# Fitting an antibody Fv to a plant FANCL domain

How can an antibody cover greasy side chains while satisfying the polar groups between them? That is the problem posed by our target, a FANCL C-terminal domain-containing protein from rosids. Its strands and loops mix aromatic and aliphatic residues with charges, hydroxyls and exposed backbone, and burying a polar group without a partner costs energy.

Target sequence: MPPDVEKNDQQVECGICYAQSLPIDDELRDNSGTGTDYTCDNTSCNKAFHSICLVDWLRSITTTRQSFDVLFGSCPYCSEPVAVKINSVKR

Starting Fv: VH: EVKLDETGGGLVQPGRPMKLSCVASGFTFKPILMNWVRQSPEKGLEWVAQIFYFHLITETYYSDSVKGRFTISRDDSKSSVYLQMNNLRAEDMGIYYCTSYYGDGDYWGQGTLVTVSA VL: DVVMTQTPLSLPVSLGDQASISCRSSQSLLDDFGYNQLHWYLQKPGQSPKLLIYKASNRASGVPDRFSGSGSGTDFTLKISRVEAEDLGVYFCSQDLYYPETFGGGTKLEIK

Folding the sequences together gives this model.
Amino acid sequence: MPPDVEKNDQQVECGICYAQSLPIDDELRDNSGTGTDYTCDNTSCNKAFHSICLVDWLRSITTTRQSFDVLFGSCPYCSEPVAVKINSVKR
Amino acid sequence: EVKLDETGGGLVQPGRPMKLSCVASGFTFKPILMNWVRQSPEKGLEWVAQIFYFHLITETYYSDSVKGRFTISRDDSKSSVYLQMNNLRAEDMGIYYCTSYYGDGDYWGQGTLVTVSA
Amino acid sequence: DVVMTQTPLSLPVSLGDQASISCRSSQSLLDDFGYNQLHWYLQKPGQSPKLLIYKASNRASGVPDRFSGSGSGTDFTLKISRVEAEDLGVYFCSQDLYYPETFGGGTKLEIK
């Protein structure tokens, strides 16, 4: 059975901002109104985030590393490694 | 304990191909980003290639010196990253390390020596 | 590419001496969040490089407090307050703010 293309009716809350969709906001540009687009790879955690929210969180933490346009750090909930692309959130 | 083990180096004639392998162990999760970095006495440490995996999307990046000749790939079922090196040149000679970022540190394998005889 | 220039190329010391190694970058390594994306590695003989200092001044896990990093922008310094035998090897600085990642040429710390 091929997988369905699902509507975003079942969006989960971002673990950082606690919203399903980002607000409509000129400062957010392409991220305005978007749902979560990152899920922690730790299957025991599975917390969802907006990439922009996760980027903001990771940049506040001294141990976060960067390689080109990718940030590497720890999940806010389970502390296991995460990586997120910063080009996708603007710069 | 995180470990990276490179294999596949050796002696190769200029213009010939060689394939390097890197096996990762000790990760609970698949490595998200892997690099190849090489070291030679004349050029020191040089980044070579990167493979980035994020939400089923695979992206690859190459230094200008190897673009078009080298291909980085991964096989997650074998916890492995590969570097296919075609048309090897004398300037490609050196010790090749695979590397990964993990937590607040980074990890380097012990390296595999590539010798290109003129 | 960002050029990373280290001085000196060789640094002979006696055990217990202070050592100081300089790294200069061709572009500022200060990011938009106030972090300098400058890192220091130690490569001991026969081993691969190991991270020593990240973001100019933060010691990696397990690194003794006799190692300290300082500097900002384009000028950075690594200091070892009391050199021990296990500190011998080649020190490299690196930057990963700009594509591609680049490394300094190395500074060999040796006993003499």

All structures and changes in binding here are computed, not measured. Binder residues carry the prefix VH or VL and are numbered sequentially along each chain; unprefixed residues belong to the target. Each mutant is made from, and compared with, the best design so far, called the incumbent.

## 1. CDR-H2 and CDR-L1

Can I order the mutant combining VH F54L, VL F33Q and VL Y35T without worrying about losing binding?

Prediction: Yes, binding should hold steady.

VH L54 still packs on Y38, and VL Q33 on R59, while VL T35 lacks the tyrosine's contact with T62. These three aromatic rings appear dispensable here, but the incumbent stays.

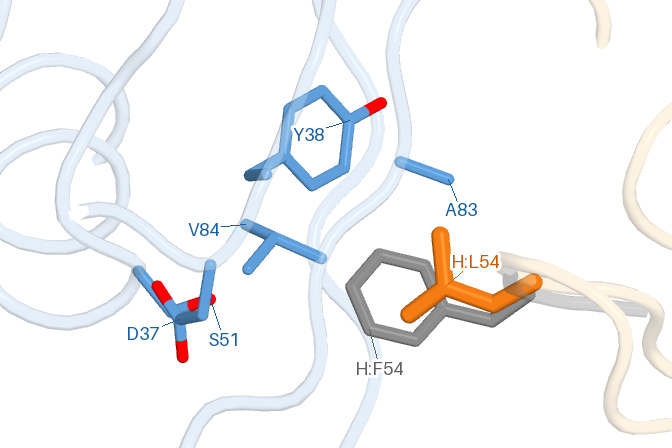
VH F54L near target D37, Y38, A83 and V84, with the old side chain gray, the new one orange and target residues blue. The close-ups each come from a single predicted structure, whose polar contacts are dashed; the text counts only contacts that most of the models share.

## 2. CDR-L3

Is the effect of VL Y98H on affinity enhancing, neutral or detrimental?

Prediction: Neutral.

Either ring only grazes F68, which may explain the indifference. Elsewhere, VH F29 loses N42 and E80, and VH I32 loses A83, with no evident net cost. The substitution is not kept.

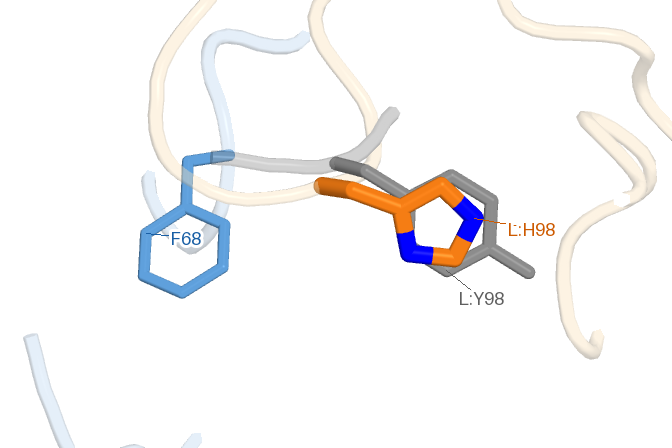
VL Y98H beside target F68.

## 3. CDR-H1

Is the VH L33I mutant an improvement on the incumbent?

Prediction: No, roughly equal.

Leucine packs on F72; its isomer isoleucine reaches both F72 and V70. Either shape seems to suit this hydrophobic strand surface, and the added contact does not displace the incumbent.

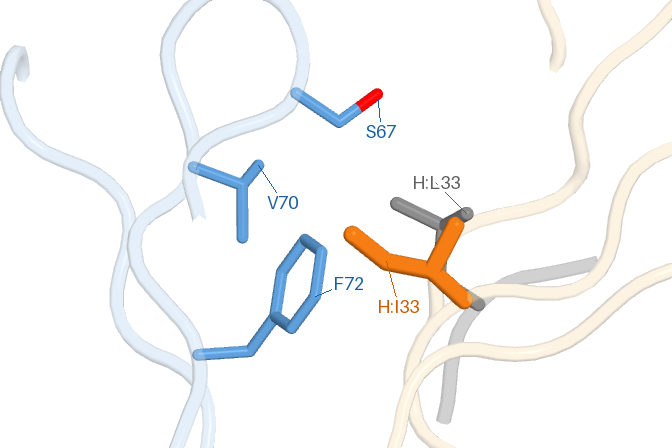
VH L33I with target S67, V70 and F72.

## 4. CDR-H1, CDR-H3 and CDR-L3

Better, worse or tie: how would you tag VH I32V with VH G103L and VL P100F?

Prediction: Worse.

In the incumbent, VH I32 packs on V82 and A83, VH G103 skims T63 and P81, and VL P100 skims F68. The mutant cannot be placed reliably on the target. Replacing glycine and proline could reshape the loops, and valine offers less packing surface, but these effects cannot be separated.

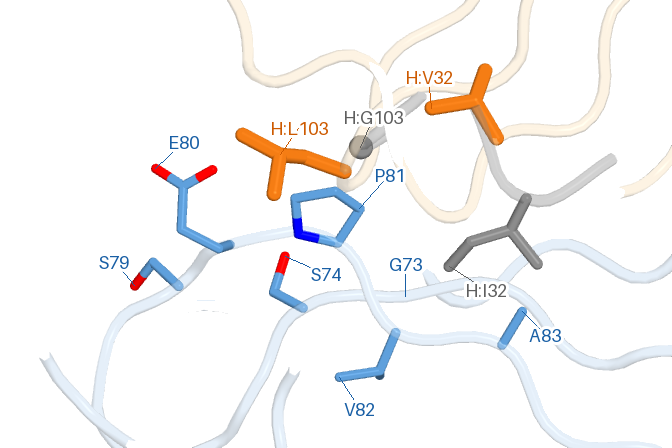
VH G103L and VH I32V near target G73, P81, V82 and A83.

## 5. CDR-L1

Does VL Y35A leave the target bound more firmly?

Prediction: No, about as firmly.

Removing the ring loses its packing on T62, while VL D96 gains packing on S67. As with threonine in mutant 1, a small residue is tolerated, suggesting that the ring contributes little in the starting design. The incumbent keeps its tyrosine.

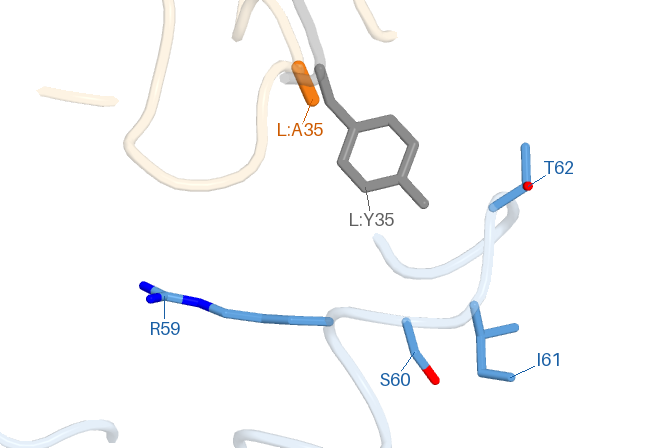
VL Y35A beside target R59, S60, I61 and T62.

## 6. CDR-H2 and CDR-L1

Is VH Q50A with VL Y35I affinity-enhancing, affinity-reducing or affinity-neutral?

Prediction: Affinity-reducing.

VH Q50 hydrogen-bonds to S67 and packs on F68, and VL Y35 rests on T62. The mutant's binding geometry is uncertain. Alanine cannot make that hydrogen bond, and VL position 35 has tolerated two other replacements, so suspicion falls on VH Q50A. Isoleucine is not tested alone, however.

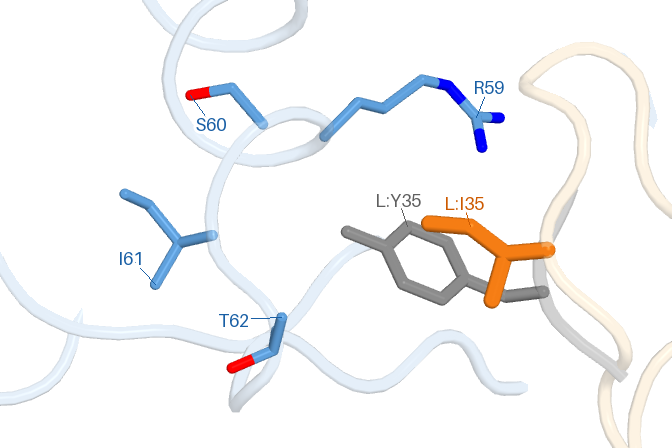
VL Y35I beside target R59, S60, I61 and T62.

## 7. CDR-H1, CDR-H2 and CDR-L3

Can I order VH F29R with VH H55I and VL Y99M and expect to keep binding?

Prediction: No, binding likely drops.

Three contacting rings go at once: VH F29 against D41, N42, E80 and P81; VH H55 against Y38 and T39, with a hydrogen bond to the T39 backbone; and VL Y99 against F68. Arginine might seem suited to the nearby acids, but no dependable arrangement emerges, and no single substitution can be blamed.

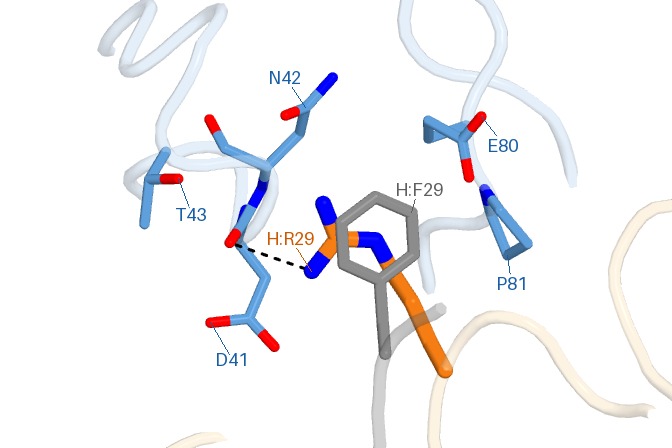
VH F29R near target D41, N42, E80 and P81.

## 8. CDR-L1

Classify VL Q37F: is it enhancing, neutral or detrimental to affinity?

Prediction: Detrimental.

The glutamine only brushes Q66, yet phenylalanine leaves the complex without a trustworthy model. So faint a contact does not explain the result. A rigid ring may crowd this polar spot or disturb the binder's own loops.

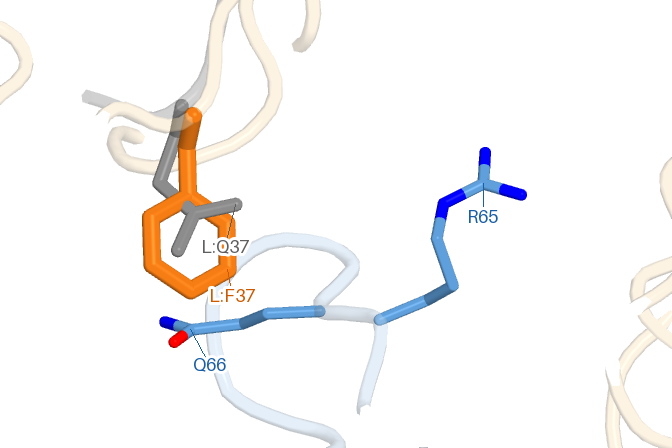
VL Q37F near target R65 and Q66.

## 9. CDR-H2, CDR-H3 and CDR-L3

Does the mutant with VH F54L, VH Y102F and VL Y98H improve on the incumbent?

Prediction: Yes, an improvement.

VH position 54 shifts from Y38 to A83 and K85. VH F102 lacks the tyrosine's steady contact with P81, and VL H98 still only grazes F68. VH I32 and VH F52 gain packing on F72 as VH Y101 gives it up; VH F52 also loses K85, and VH F29 loses N42.

Repacking around F72 may be the benefit. Only VH Y102F has not appeared in an earlier tie, but it could depend on its companions. All three substitutions enter the new incumbent.

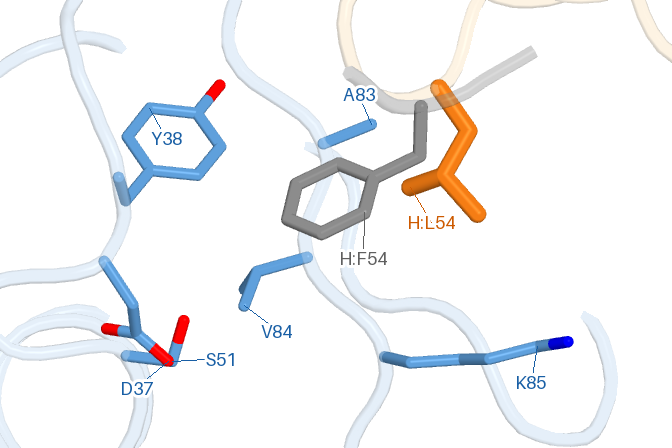
VH F54L with target Y38, A83, V84 and K85.

## 10. CDR-L3

Which tag fits VL Y99E: better, worse or tie?

Prediction: Worse.

Glutamate still packs on F68, but a carboxylate is probably a poorer neighbour for that ring than tyrosine. VH I32 also loses F72. New contacts, from VH T28 to E80, VH Y61 to F68 and VL Y35 to T62, do not compensate.

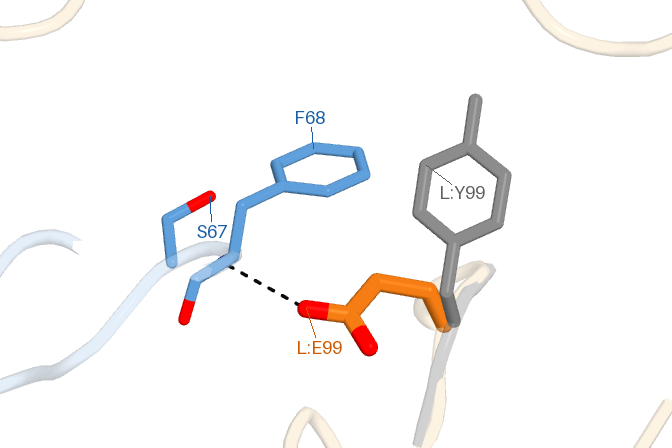
VL Y99E near target S67 and F68, with the old binder laid onto the new pose.

## 11. CDR-H2 and CDR-H3

Is the target held more firmly with VH L54F and VH D104L?

Prediction: No, less firmly.

The restored phenylalanine packs on Y38, A83 and V84, where leucine meets A83 and K85. VH L104 loses the aspartate's contact with T63. VH Y101 regains F72 while VH F52 loses it, partly undoing the repacking in mutant 9. Either substitution could be responsible.

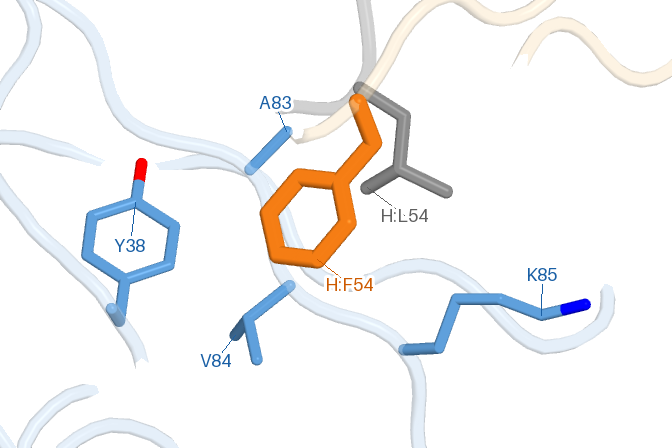
VH L54F with target Y38, A83, V84 and K85.

## 12. CDR-L3

How would you categorise VL L97F: affinity-enhancing, affinity-reducing or affinity-neutral?

Prediction: Affinity-neutral.

Both side chains make only glancing contact with Q66 and F68. Extra hydrophobic bulk presumably offers little when it does not settle against the target. The incumbent stays.

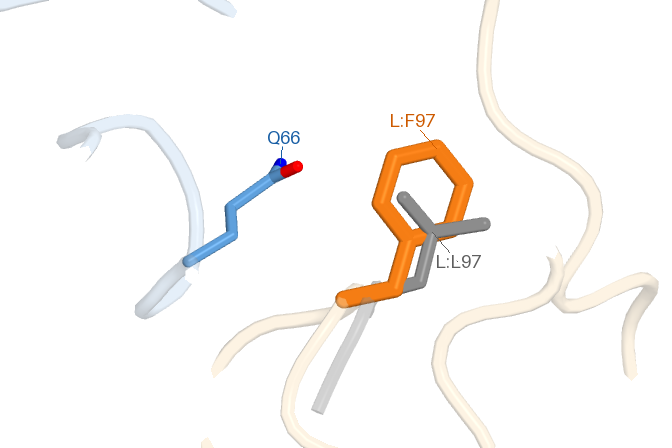
VL L97F near target Q66.

## 13. CDR-L1 and CDR-L3

Can I order VL Q37Y with VL Y99E without fear of losing binding?

Prediction: No, binding likely drops sharply.

The original residues brush Q66 and pack on F68, respectively; the mutant has no reliable docked position. VL Y99E is already unfavorable alone. The larger loss here, together with mutant 8, suggests that VL position 37 accommodates aromatic rings poorly, even one bearing a hydroxyl.

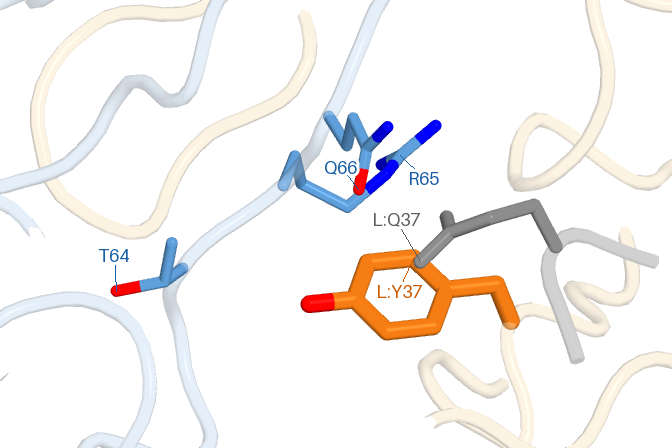
VL Q37Y near target T64, R65 and Q66.

## 14. CDR-H2

For affinity, is VH H55N enhancing, neutral or detrimental?

Prediction: Enhancing.

Asparagine keeps the histidine's packing on Y38. The new contacts lie elsewhere: the VH L56 backbone hydrogen-bonds to D41, and VH F29 packs on S79 and P81. A smaller polar residue may let the loop settle more comfortably. This mutant becomes the incumbent.

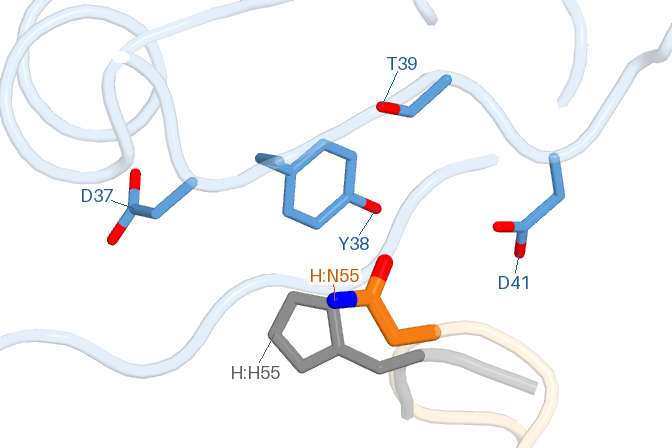
VH H55N near target D37, Y38, T39 and D41.

## 15. CDR-H2 and CDR-L1

Is VH F52M with VL F33Y an advance on the incumbent?

Prediction: No, a step backward.

Methionine keeps V70 but loses F72, and VL Y33 keeps R59 but loses S60. VH I32 also leaves F72. A hydrogen bond from VH Q50 to R91 and a salt bridge from VH E59 to K85 appear without rescuing the mutant. Poorer coverage of F72 is a plausible cause, though neither substitution is isolated.

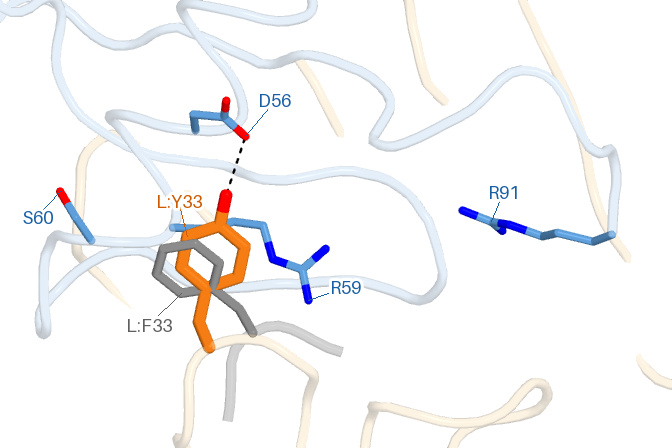
VL F33Y near target D56, R59, S60 and R91.

## 16. CDR-L3

Tag VL D96E with VL E101I: better, worse or tie?

Prediction: Better.

VL E96 retains the backbone-to-backbone hydrogen bond with F68 and, being one methylene longer, also packs on and hydrogen-bonds to S67. VL I101 packs on F68, where the incumbent's glutamate has no steady contact.

Pairing a carboxylate with a hydroxyl and a hydrocarbon with a ring makes chemical sense, though the credit cannot be divided. The gain comes despite lost hydrogen bonds from VH L56 to D41 and from VH Y101 to the Q66 backbone. Both substitutions are carried forward.

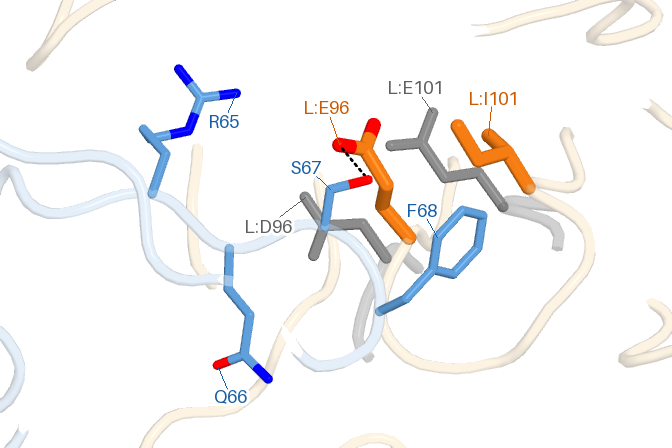
VL D96E and VL E101I with target R65, Q66, S67 and F68.

## 17. CDR-L2

Does VL K55L give a firmer hold on the target?

Prediction: No, a much weaker one.

Lysine hydrogen-bonds to the backbone of T62 and T64. Leucine has no side-chain donor and merely skims T63, T64 and R65, probably leaving the loop's carbonyls without their partner. Farther away, VH I32 loses F72, and VH L54 trades A83 and V84 for Y38.

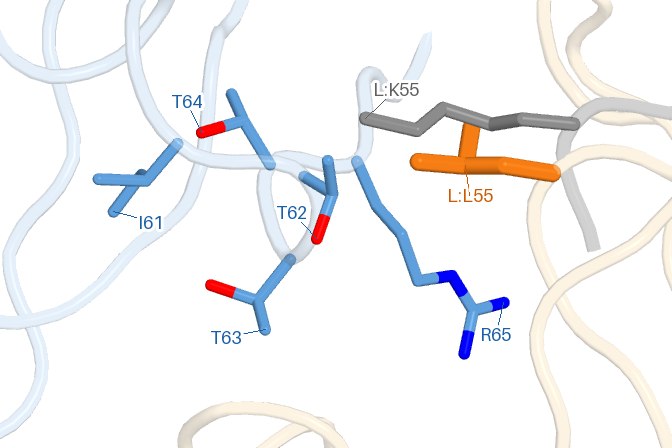
VL K55L beside the target stretch from I61 to R65.

## 18. CDR-H1 and CDR-H2

Categorise VH F29Y with VH L56K: affinity-enhancing, affinity-reducing or affinity-neutral?

Prediction: Affinity-neutral.

Tyrosine keeps the packing on P81 and adds E80. Lysine loses the leucine's contact with D41 and forms no steady salt bridge, despite the opposite charge. The effects may be small or may cancel, and the incumbent stays.

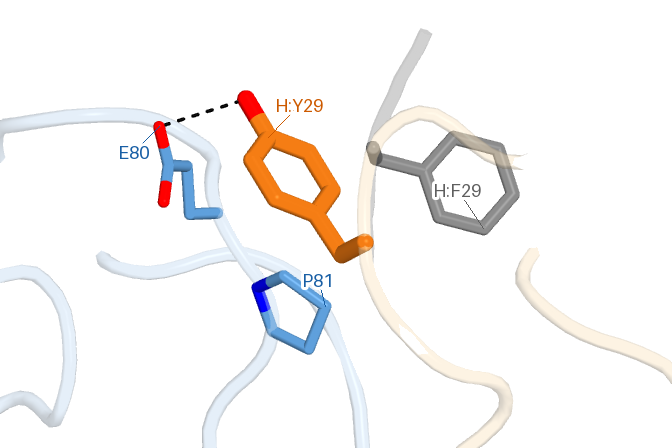
VH F29Y with target E80 and P81.

## The resulting design

The best design is mutant 16, carrying VH F54L, VH H55N, VH Y102F, VL D96E, VL Y98H and VL E101I. It is predicted to bind far better than the start, with moderate confidence in the modelled interface.

Final Fv: VH: EVKLDETGGGLVQPGRPMKLSCVASGFTFKPILMNWVRQSPEKGLEWVAQIFYLNLITETYYSDSVKGRFTISRDDSKSSVYLQMNNLRAEDMGIYYCTSYFGDGDYWGQGTLVTVSA VL: DVVMTQTPLSLPVSLGDQASISCRSSQSLLDDFGYNQLHWYLQKPGQSPKLLIYKASNRASGVPDRFSGSGSGTDFTLKISRVEAEDLGVYFCSQELHYPITFGGGTKLEIK

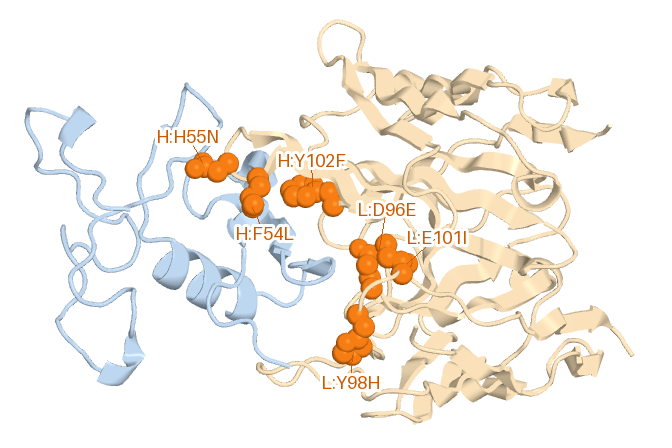
The whole final complex, with the target pale blue, the binder pale orange and side chains that differ from the start shown as orange spheres.

## What this target wants

The predictions favor hydrophobic cover on the target's strands. VH I32, VH L33 and VH F52 meet F72, VH L54 lies along A83 to K85, and VH F29 and VH F102 meet P81. Around F68 they favor aromatic or aliphatic neighbours: VH W47, VH Y61, VL Y99 and VL I101.

Polar groups appear to need matched partners. The clearest case is VL K55, donating hydrogen bonds to the T62 and T64 backbone. VH Q50 and VL E96 serve S67, and the small polar VH N55 is preferred to histidine beside Y38.

The predictions argue against leucine at VL position 55, glutamate at VL position 99 and aromatic rings at VL position 37. They also counsel protecting the packing on F72, which is reduced in several losing mutants. VL positions 35, 97 and 98 look more forgiving, but none yields a predicted gain when changed alone.